The target is the integron cassette protein VCH-CASS1 chain domain-containing protein from Bacteroidota, possibly a single domain of it.

Target sequence: MDRADHHAGNVEGVSLALLGAIVWKSDKEIEVREYNGSPANMIWFWVDGNRYAMSYNHSTEQIELKERTHKGGVLHSFDNTTSYQEIIEIFNNL

Starting nanobody, numbered sequentially along the chain: QVQLVESGGGLVQPGGSLRLSCAASGFTVSDAVFNWYRQVPGQGLEWVTSITYDGTLYYADSVKGRFTVSRDNPKSTVSLQMNSLKPEDTGVYYCMAVPREYYGKKHWGQGTQVTVSS

Folding the sequences together gives this model.
């Protein structure tokens, strides 16, 4: 997660807000894994029995929220234009 | 109100092609993530492909190189071109949209049947 702040200026601010939202909503341990050849930029968390994956996409310079795994359906993409209010509403709808 | 209507399904022989269409209304199509899912007989719902706000494309490993998703924002449609179809591609294909203005809420179409059989 935090490695994205050094390489992806388009998501530095939003990544901090997303981490806060994950900690706020997660009801189980939050899992972080280093991706092969990249800094740790994948996180898994649980809300109300549902698993989600969040990862940084270097090509789009956005953070993506996906169902279950990093190879699941895409629910949302985030960058520094995403407001904290949008993040709150998104996490309330998980 | 959000509405998604899939079309273009049908019966096709192995190796054939189909083009599915998802007509969308009730939201800003360019500001939504679209996913295609399929319900395969004897299995649960399987994710197939995604197209994000900026046009980034994702594909399940089982369809890479054979399927292509695209979006036509002026026509408010998302299309799925399916080539080199196999019997295991048989199923009901659903369009699912996640409009940004609905804050991550999923919206589903009714589905369209694709049958790949001799």
């Amino acid at each position: 997660m935090d490695r994205a702040d050094h390489h992806a200026g388009n998501v530095e601010g939003v990544s901090l807000a997303l981490l806060g939202a994950i900690v706020w909503k997660s009801d189980k341990e939050i899992e972080v894994r280093e991706y092969n050849g990249s800094p740790a930029n994948m996180i898994w968390f649980w809300v109300d029995g549902n698993r989600y994956a969040m990862s940084y996409n270097h090509s789009t310079e956005q953070i993506e929220l996906k169902e279950r795994t990093h190879k699941g359906g895409v629910l949302h993409s985030f960058d520094n234009t995403t407001s904290y209010q949008e993040i709150i509403e998104i996490f309330n709808n998980l | 109100q959000v509405q998604l209507v899939e079309s273009g399904g049908g019966l096709v022989q192995p190796g054939g092609s189909l083009r599915l269409s998802c007509a969308a209304s009730g939201f800003t199509v360019s500001d939504a993530v679209f996913n295609w899912y399929r319900q395969v007989p004897g299995q649960g719902l399987e994710w197939v492909t995604s197209i994000t706000y900026d046009g980034t494309l994702y594909y399940a490993d089982s369809v890479k190189g054979r399927f292509t998703v695209s979006r036509d924002n002026p026509k408010s449609t998302v299309s799925l071109q399916m080539n080199s179809l196999k019997p295991e591609d048989t199923g009901v294909y659903y369009c699912m949209a996640v409009p940004r203005e609905y804050y991550g809420k999923k919206h589903w179409g009714q589905g369209t049947q694709v049958t790949v059989s001799s």

Every structure here is modelled, and every effect on binding is a computed judgement of the modelled interface, not a measurement.

The first design carries p.Tyr58Arg in CDR2 of the nanobody. Tyr58 hydrogen-bonds to target Asn57 and Glu64 and lies against Glu64 and Val74. The design scores level with the starting sequence, and the edit is dropped. Arginine forms a salt bridge with Glu64 but gives up the other contacts and brings its positive charge near target Lys66, so the advantages and costs probably cancel.

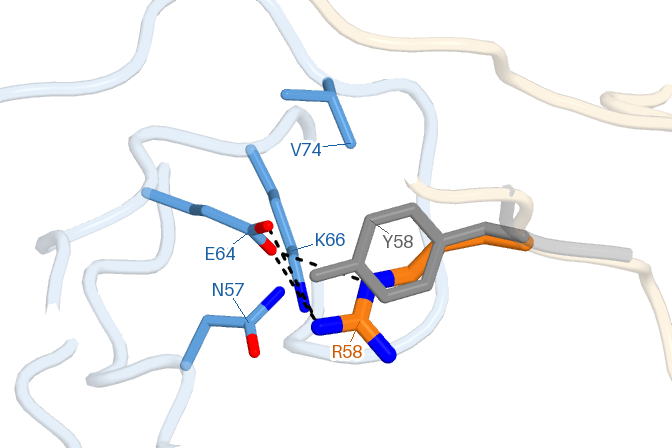
The p.Tyr58Arg edit, with the old side chain in gray, the new one in orange, and target Asn57, Glu64, Lys66 and Val74 in blue. The close-ups each come from a single predicted structure, whose polar contacts are dashed; some don't hold up in repeat predictions, and the text doesn't count them.

The next design makes the edit p.Val33Ile in CDR1, where valine rests on Val74 in a target loop. The result is a predicted gain, and this design becomes the parent sequence, the one to which new edits are applied and compared. Isoleucine keeps the Val74 contact and also reaches His76 on the adjoining strand. Its extra carbon probably covers more target surface while preserving valine's branched shape near the backbone.

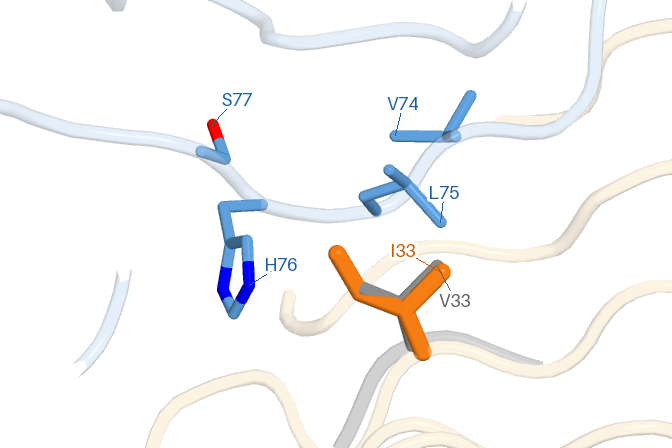
The p.Val33Ile edit beside target Val74, Leu75, His76 and Ser77.

The third design combines p.Ile33Thr with p.Asp54Val in CDR2. Ile33 touches target Val74 and His76, while Asp54 sits against target Thr60. No change in binding is predicted, and neither edit is kept. The smaller threonine touches only Val74, but Val54 adds Gln62 to its Thr60 contact, and binder Tyr53 gains a hydrogen bond to the backbone of target Ser77. Better contacts in CDR2 may offset poorer packing in CDR1.

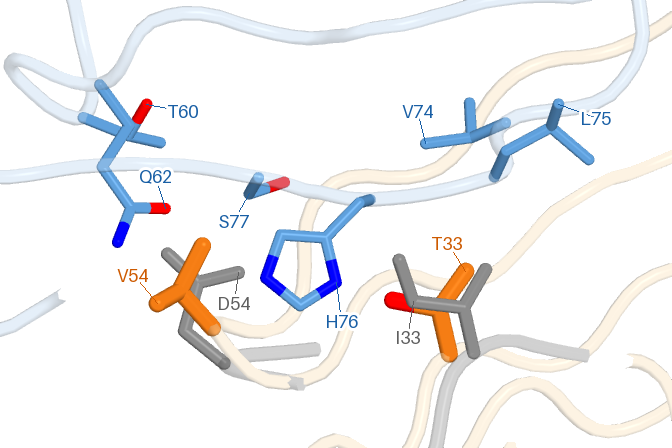
The p.Ile33Thr and p.Asp54Val edits with target Thr60, Gln62 and Val74 to Ser77.

In CDR3, p.Tyr103Leu is paired with p.Gly104Val. Tyr103 lies on Glu86 and Glu89 of a target helix, and its backbone hydrogen-bonds to Asn93; Gly104 only grazes target His76, Ile90 and Asn93. This design scores below the parent sequence. Leucine still meets both glutamates, and valine presses against Glu89, Ile90 and Asn93, but the backbone hydrogen bond is gone. Replacing the ring or the flexible glycine may change how the loop sits on the helix, at a cost the added packing does not repay.

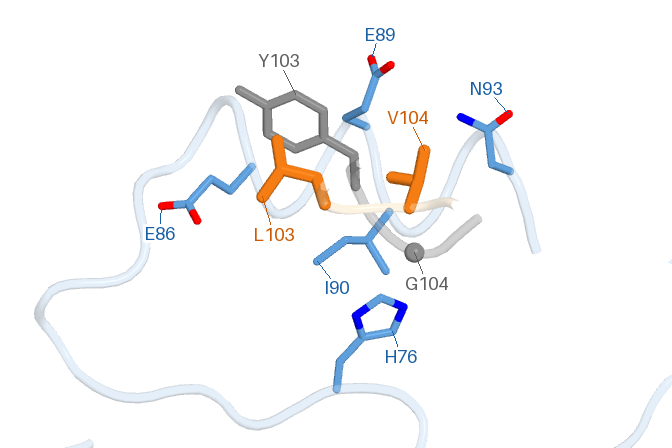
The p.Tyr103Leu and p.Gly104Val edits with target His76, Glu86, Glu89, Ile90 and Asn93.

Another design joins p.Asn35Glu in CDR1 to p.Tyr103Phe. Asn35 sits against target Gly73 and hydrogen-bonds to the backbone of Val74, while Tyr103 makes the helix contacts just described. A large predicted loss follows. The model cannot place the nanobody reliably, so there are no new contacts to read. Glutamate is longer than asparagine, charged and unable to donate a side-chain hydrogen bond, which could suit this site poorly, but removing the tyrosine hydroxyl may matter too.

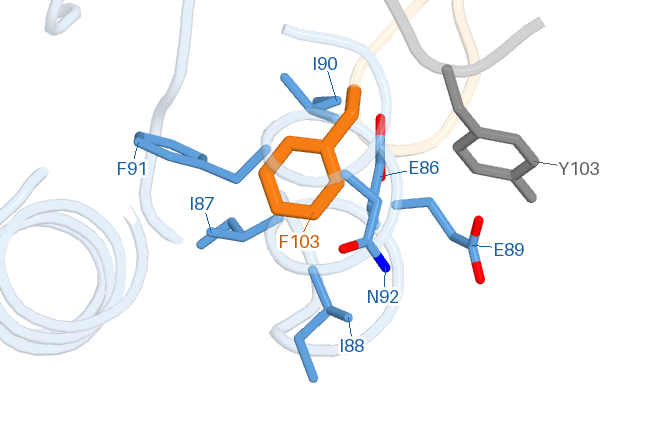
The p.Tyr103Phe edit, laid onto the parent sequence's pose, beside target residues Glu86 to Asn92.

The sixth design carries p.Tyr53Leu in CDR2 and p.Met96Phe at the base of CDR3. Tyr53 rests on target Ser77, and Met96 brushes target Leu75. It is predicted to bind much more weakly than the parent sequence. Phe96 sits more firmly on Leu75, but Leu53 leaves Ser77 and only skims Gln62. Elsewhere, binder Tyr103 loses its bond to Asn93 and binder Lys106 its salt bridge with Glu67. The rigid ring may displace CDR3, although the loss of the tyrosine could be just as important.

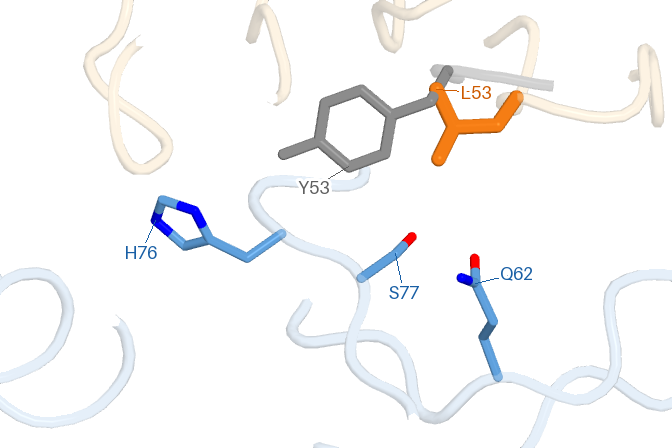
The p.Tyr53Leu edit with target Gln62, His76 and Ser77.

The seventh design has p.Val98Thr and p.Lys106Arg, both in CDR3. Val98 lies against target Leu75, and Lys106 forms a salt bridge with target Glu67. The design scores above the parent sequence and takes its place, carrying both edits forward with Ile33. Thr98 hydrogen-bonds to the backbone of Leu75 and packs against His76. Arg106 gives up the salt bridge and lightly touches target Tyr52, Leu75, Asn93 and Leu94.

Binder Tyr37 now packs against Glu67, while binder Trp47 and Asp61 lose their contacts with Lys71, and Asn35 no longer leans on Gly73. Threonine offers a plausible reason for the gain, since it keeps valine's shape and adds a hydroxyl that can pair with the strand's backbone. Neither edit is tested alone, however, so the credit belongs to the pair.

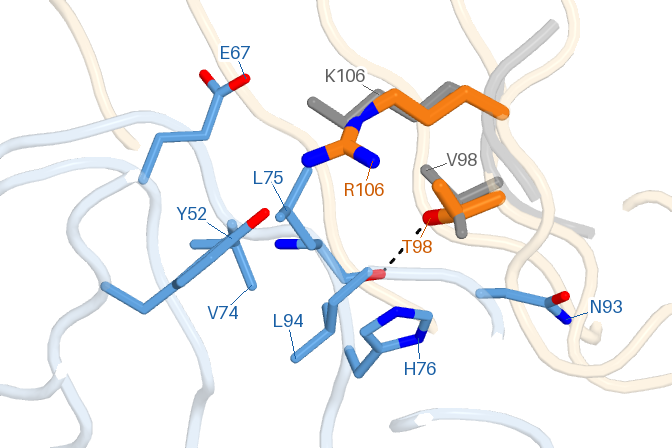
The p.Val98Thr and p.Lys106Arg edits with target Tyr52, Glu67, Val74 to His76, Asn93 and Leu94.

To this parent sequence the next design adds p.Asn35Gln and, in CDR3, p.Lys105Thr. Asn35 holds its hydrogen bond to the backbone of target Val74, whereas Lys105 makes only glancing contact with target Asn93. The pair scores far below the parent sequence, and no dependable binding pose emerges. Glutamine keeps the amide but extends it by a carbon, perhaps too far for the backbone bond. Threonine, branched close to the main chain, could separately alter the shape of CDR3.

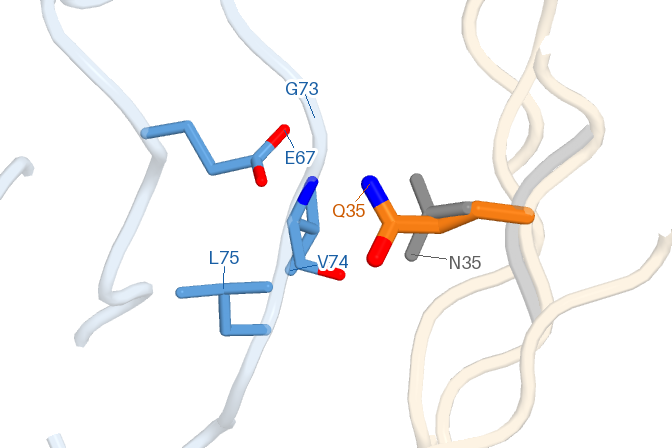
The p.Asn35Gln edit, laid onto the parent sequence's pose, with target Glu67, Gly73, Val74 and Leu75.

The ninth design has the single edit p.Tyr102Leu, at a CDR3 residue that just reaches target Asn93. Predicted binding is essentially unchanged, and the parent sequence stays. Leucine makes the same faint contact, suggesting that the aromatic ring contributes little to the interface here.

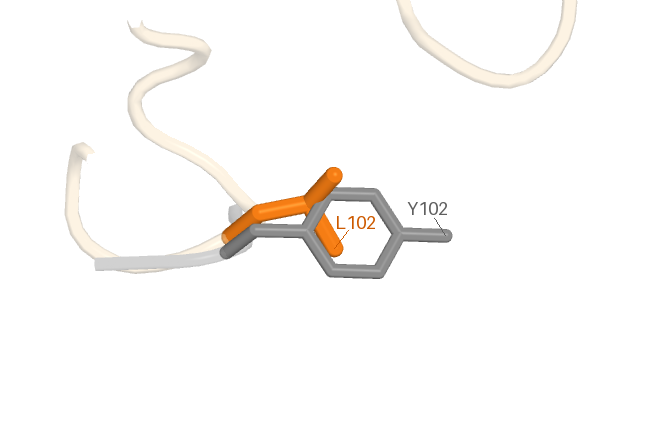
The p.Tyr102Leu edit, with no target residue close enough to be drawn.

Next come p.Asn35Asp and p.Thr98Ser together. The old side chains hydrogen-bond to the target backbone, Asn35 at Val74 and Thr98 at Leu75, and Thr98 also touches His76. The outcome is a large predicted loss, with the nanobody's position left uncertain. Aspartate matches asparagine in size but replaces its hydrogen-bond donor with a negative charge, and serine lacks the methyl group that helps threonine pack. These small changes may loosen the hold on neighbouring target residues at once.

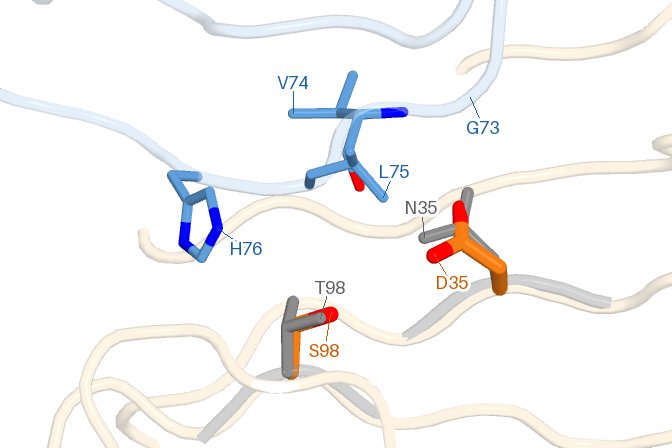
The p.Asn35Asp and p.Thr98Ser edits, laid onto the parent sequence's pose, with target Gly73 to His76.

The eleventh design pairs p.Tyr102Asn with p.Lys105Thr. Both old residues have only marginal contact with target Asn93. The nanobody is predicted to bind far more weakly, and the model settles on no trustworthy pose. Such light contacts do not explain the result. The p.Lys105Thr edit has now appeared in two large predicted losses, which hints at an effect on loop shape and means that the earlier one cannot simply be assigned to p.Asn35Gln.

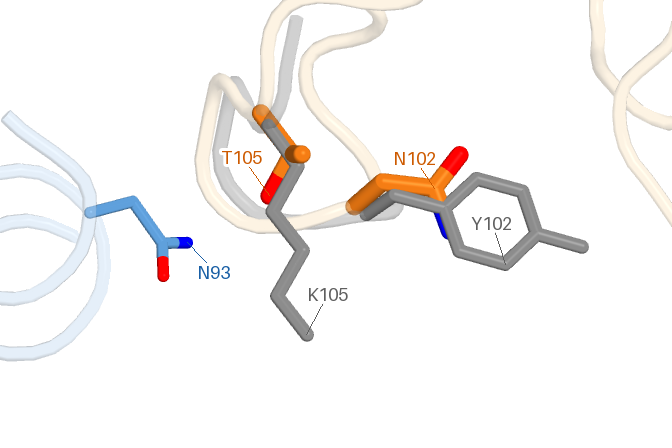
The p.Tyr102Asn and p.Lys105Thr edits, laid onto the parent sequence's pose, near target Asn93.

The twelfth design contains p.Ile33Leu and p.Tyr102Phe. Ile33 covers target Val74 and His76, and Tyr102 grazes target Asn93. It scores well below the parent sequence, a large drop. Leu33 keeps both contacts and adds Leu75, Phe102 still grazes Asn93, and binder Trp47 regains Lys71, so the contacts offer no explanation. Since position 102 accepts leucine, the different branching at position 33 is a suspect, though an unproven one.

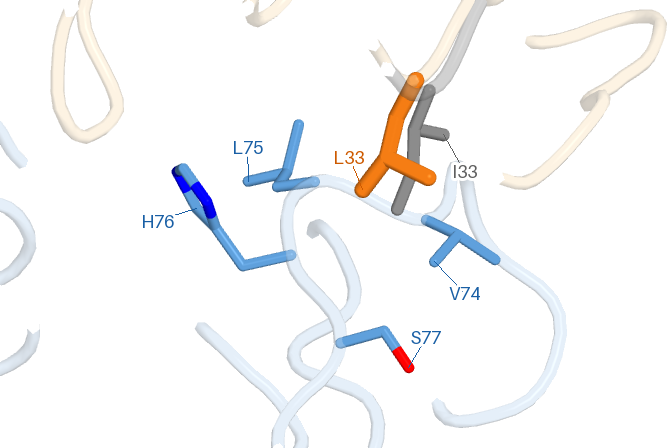
The p.Ile33Leu edit beside target Val74, Leu75, His76 and Ser77.

The following design combines p.Ile33Thr and p.Thr98Leu. Both old residues touch target His76; Ile33 also meets Val74, and Thr98 bonds to the Leu75 backbone. There is a predicted loss. Thr33 touches only Val74, and Leu98 lies against Leu75 with no hydroxyl to bond to it. Neither reaches His76, and a new hydrogen bond from binder Tyr53 to target Gln62 apparently does not compensate.

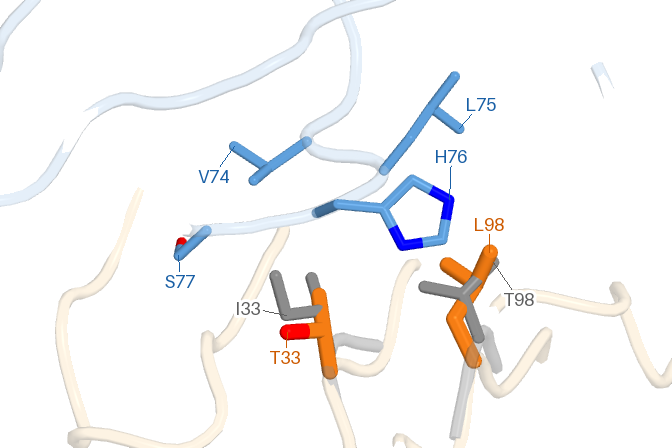
The p.Ile33Thr and p.Thr98Leu edits with target Val74 to Ser77.

In the fourteenth design, p.Asn35Met accompanies p.Thr98Leu, replacing the side chains that hydrogen-bond to the target backbone at Val74 and Leu75. This version is predicted to bind more weakly than the parent sequence. The nanobody shifts on the target: Met35 lies against Gly73 and Leu75, Leu98 hardly reaches Leu75, and Ile33 moves from Val74 and His76 to Leu75. Binder Tyr37 trades its packing on Glu67 for a bond to the Gly73 backbone, and binder Trp47 meets Val74. Nonpolar side chains can fill the space, but they probably cannot fix the alignment as directional hydrogen bonds do.

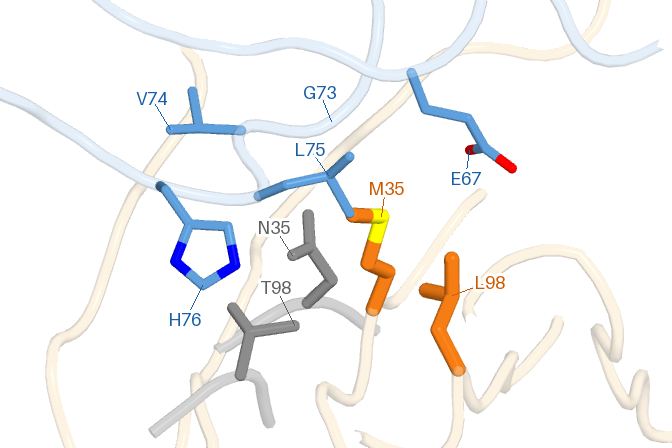
The p.Asn35Met and p.Thr98Leu edits with target Glu67 and Gly73 to His76.

The fifteenth design carries p.Tyr103Phe and p.Arg106Ser. Tyr103 lies on target Glu86 and Glu89 and bonds through its backbone to Asn93, while Arg106 skims target Tyr52, Leu75, Asn93 and Leu94. The predicted loss is large. Phe103 stays on the glutamates without the backbone bond, and Ser106 makes no lasting contact. Binder Thr52 also leaves target Val74, although binder Trp47 regains Lys71. The tyrosine hydroxyl or the long arginine may help to seat CDR3, but their effects cannot be separated.

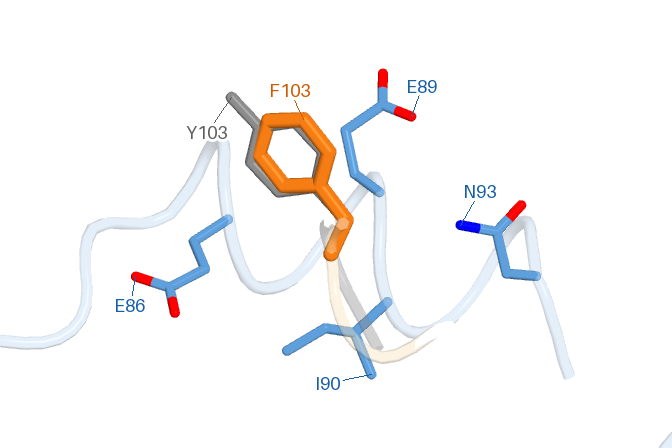
The p.Tyr103Phe edit with target Glu86, Glu89, Ile90 and Asn93.

The sixteenth design makes the edit p.Lys105Arg, where lysine brushes target Asn93. It scores about the same as the parent sequence and is not carried forward. Arginine touches Asn93 just as lightly, so one long, positively charged side chain appears to serve as well as the other.

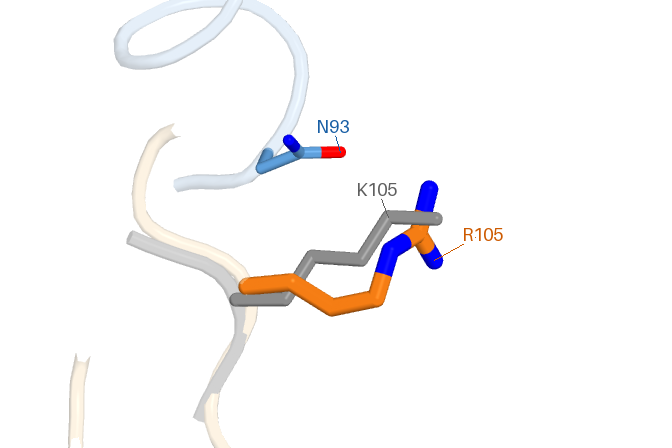
The p.Lys105Arg edit near target Asn93.

The best design overall is therefore the seventh, which carries p.Val33Ile, p.Val98Thr and p.Lys106Arg. It scores far above the starting nanobody, and its interface is modelled with moderate confidence.

Final sequence: QVQLVESGGGLVQPGGSLRLSCAASGFTVSDAIFNWYRQVPGQGLEWVTSITYDGTLYYADSVKGRFTVSRDNPKSTVSLQMNSLKPEDTGVYYCMATPREYYGKRHWGQGTQVTVSS

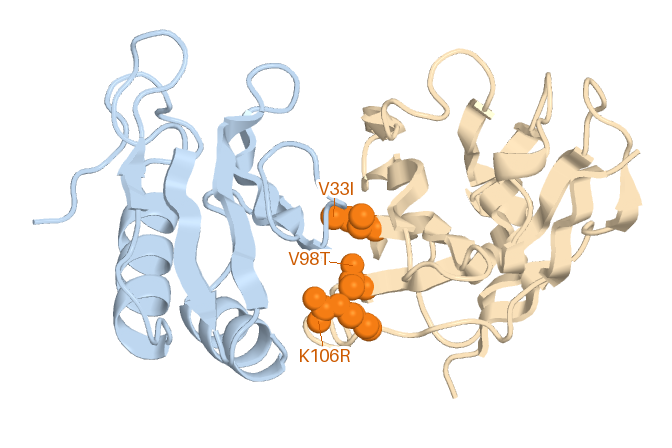
The whole final complex, with the target in pale blue, the nanobody in pale orange, and the side chains that differ from the start as orange spheres.

The predictions favor a binder that grips the target from Val74 to His76 with both packing and hydrogen bonds to the backbone. On the binder, that means isoleucine at position 33, the only edit to give a predicted gain by itself, and short polar side chains at Asn35 and Thr98. Around this centre, the favored design keeps Tyr37 on target Glu67, Trp47 on Gly72 and Gly73, Ser50 and Thr52 on Val74, Tyr53 on Ser77, and Tyr58 on Asn57 and Glu64. The target helix is met by Arg100, which pairs with Glu86, and by Tyr103, whose ring lies on Glu86 and Glu89 while its backbone bonds to Asn93. Arginine at 58 or 105 and leucine at 102 are tolerated without a predicted benefit.

The predictions argue against replacing Asn35 or Tyr103, exchanging Thr98 for leucine or serine, and introducing Leu33 or Thr105. They also disfavor Leu53 together with Phe96, and Ser106 together with Phe103. All these warnings come from paired edits, so none is established for one residue alone. Extra nonpolar contact is a poor guide on this target, where the modelled interface tends to fare better when its backbone hydrogen bonds stay in place.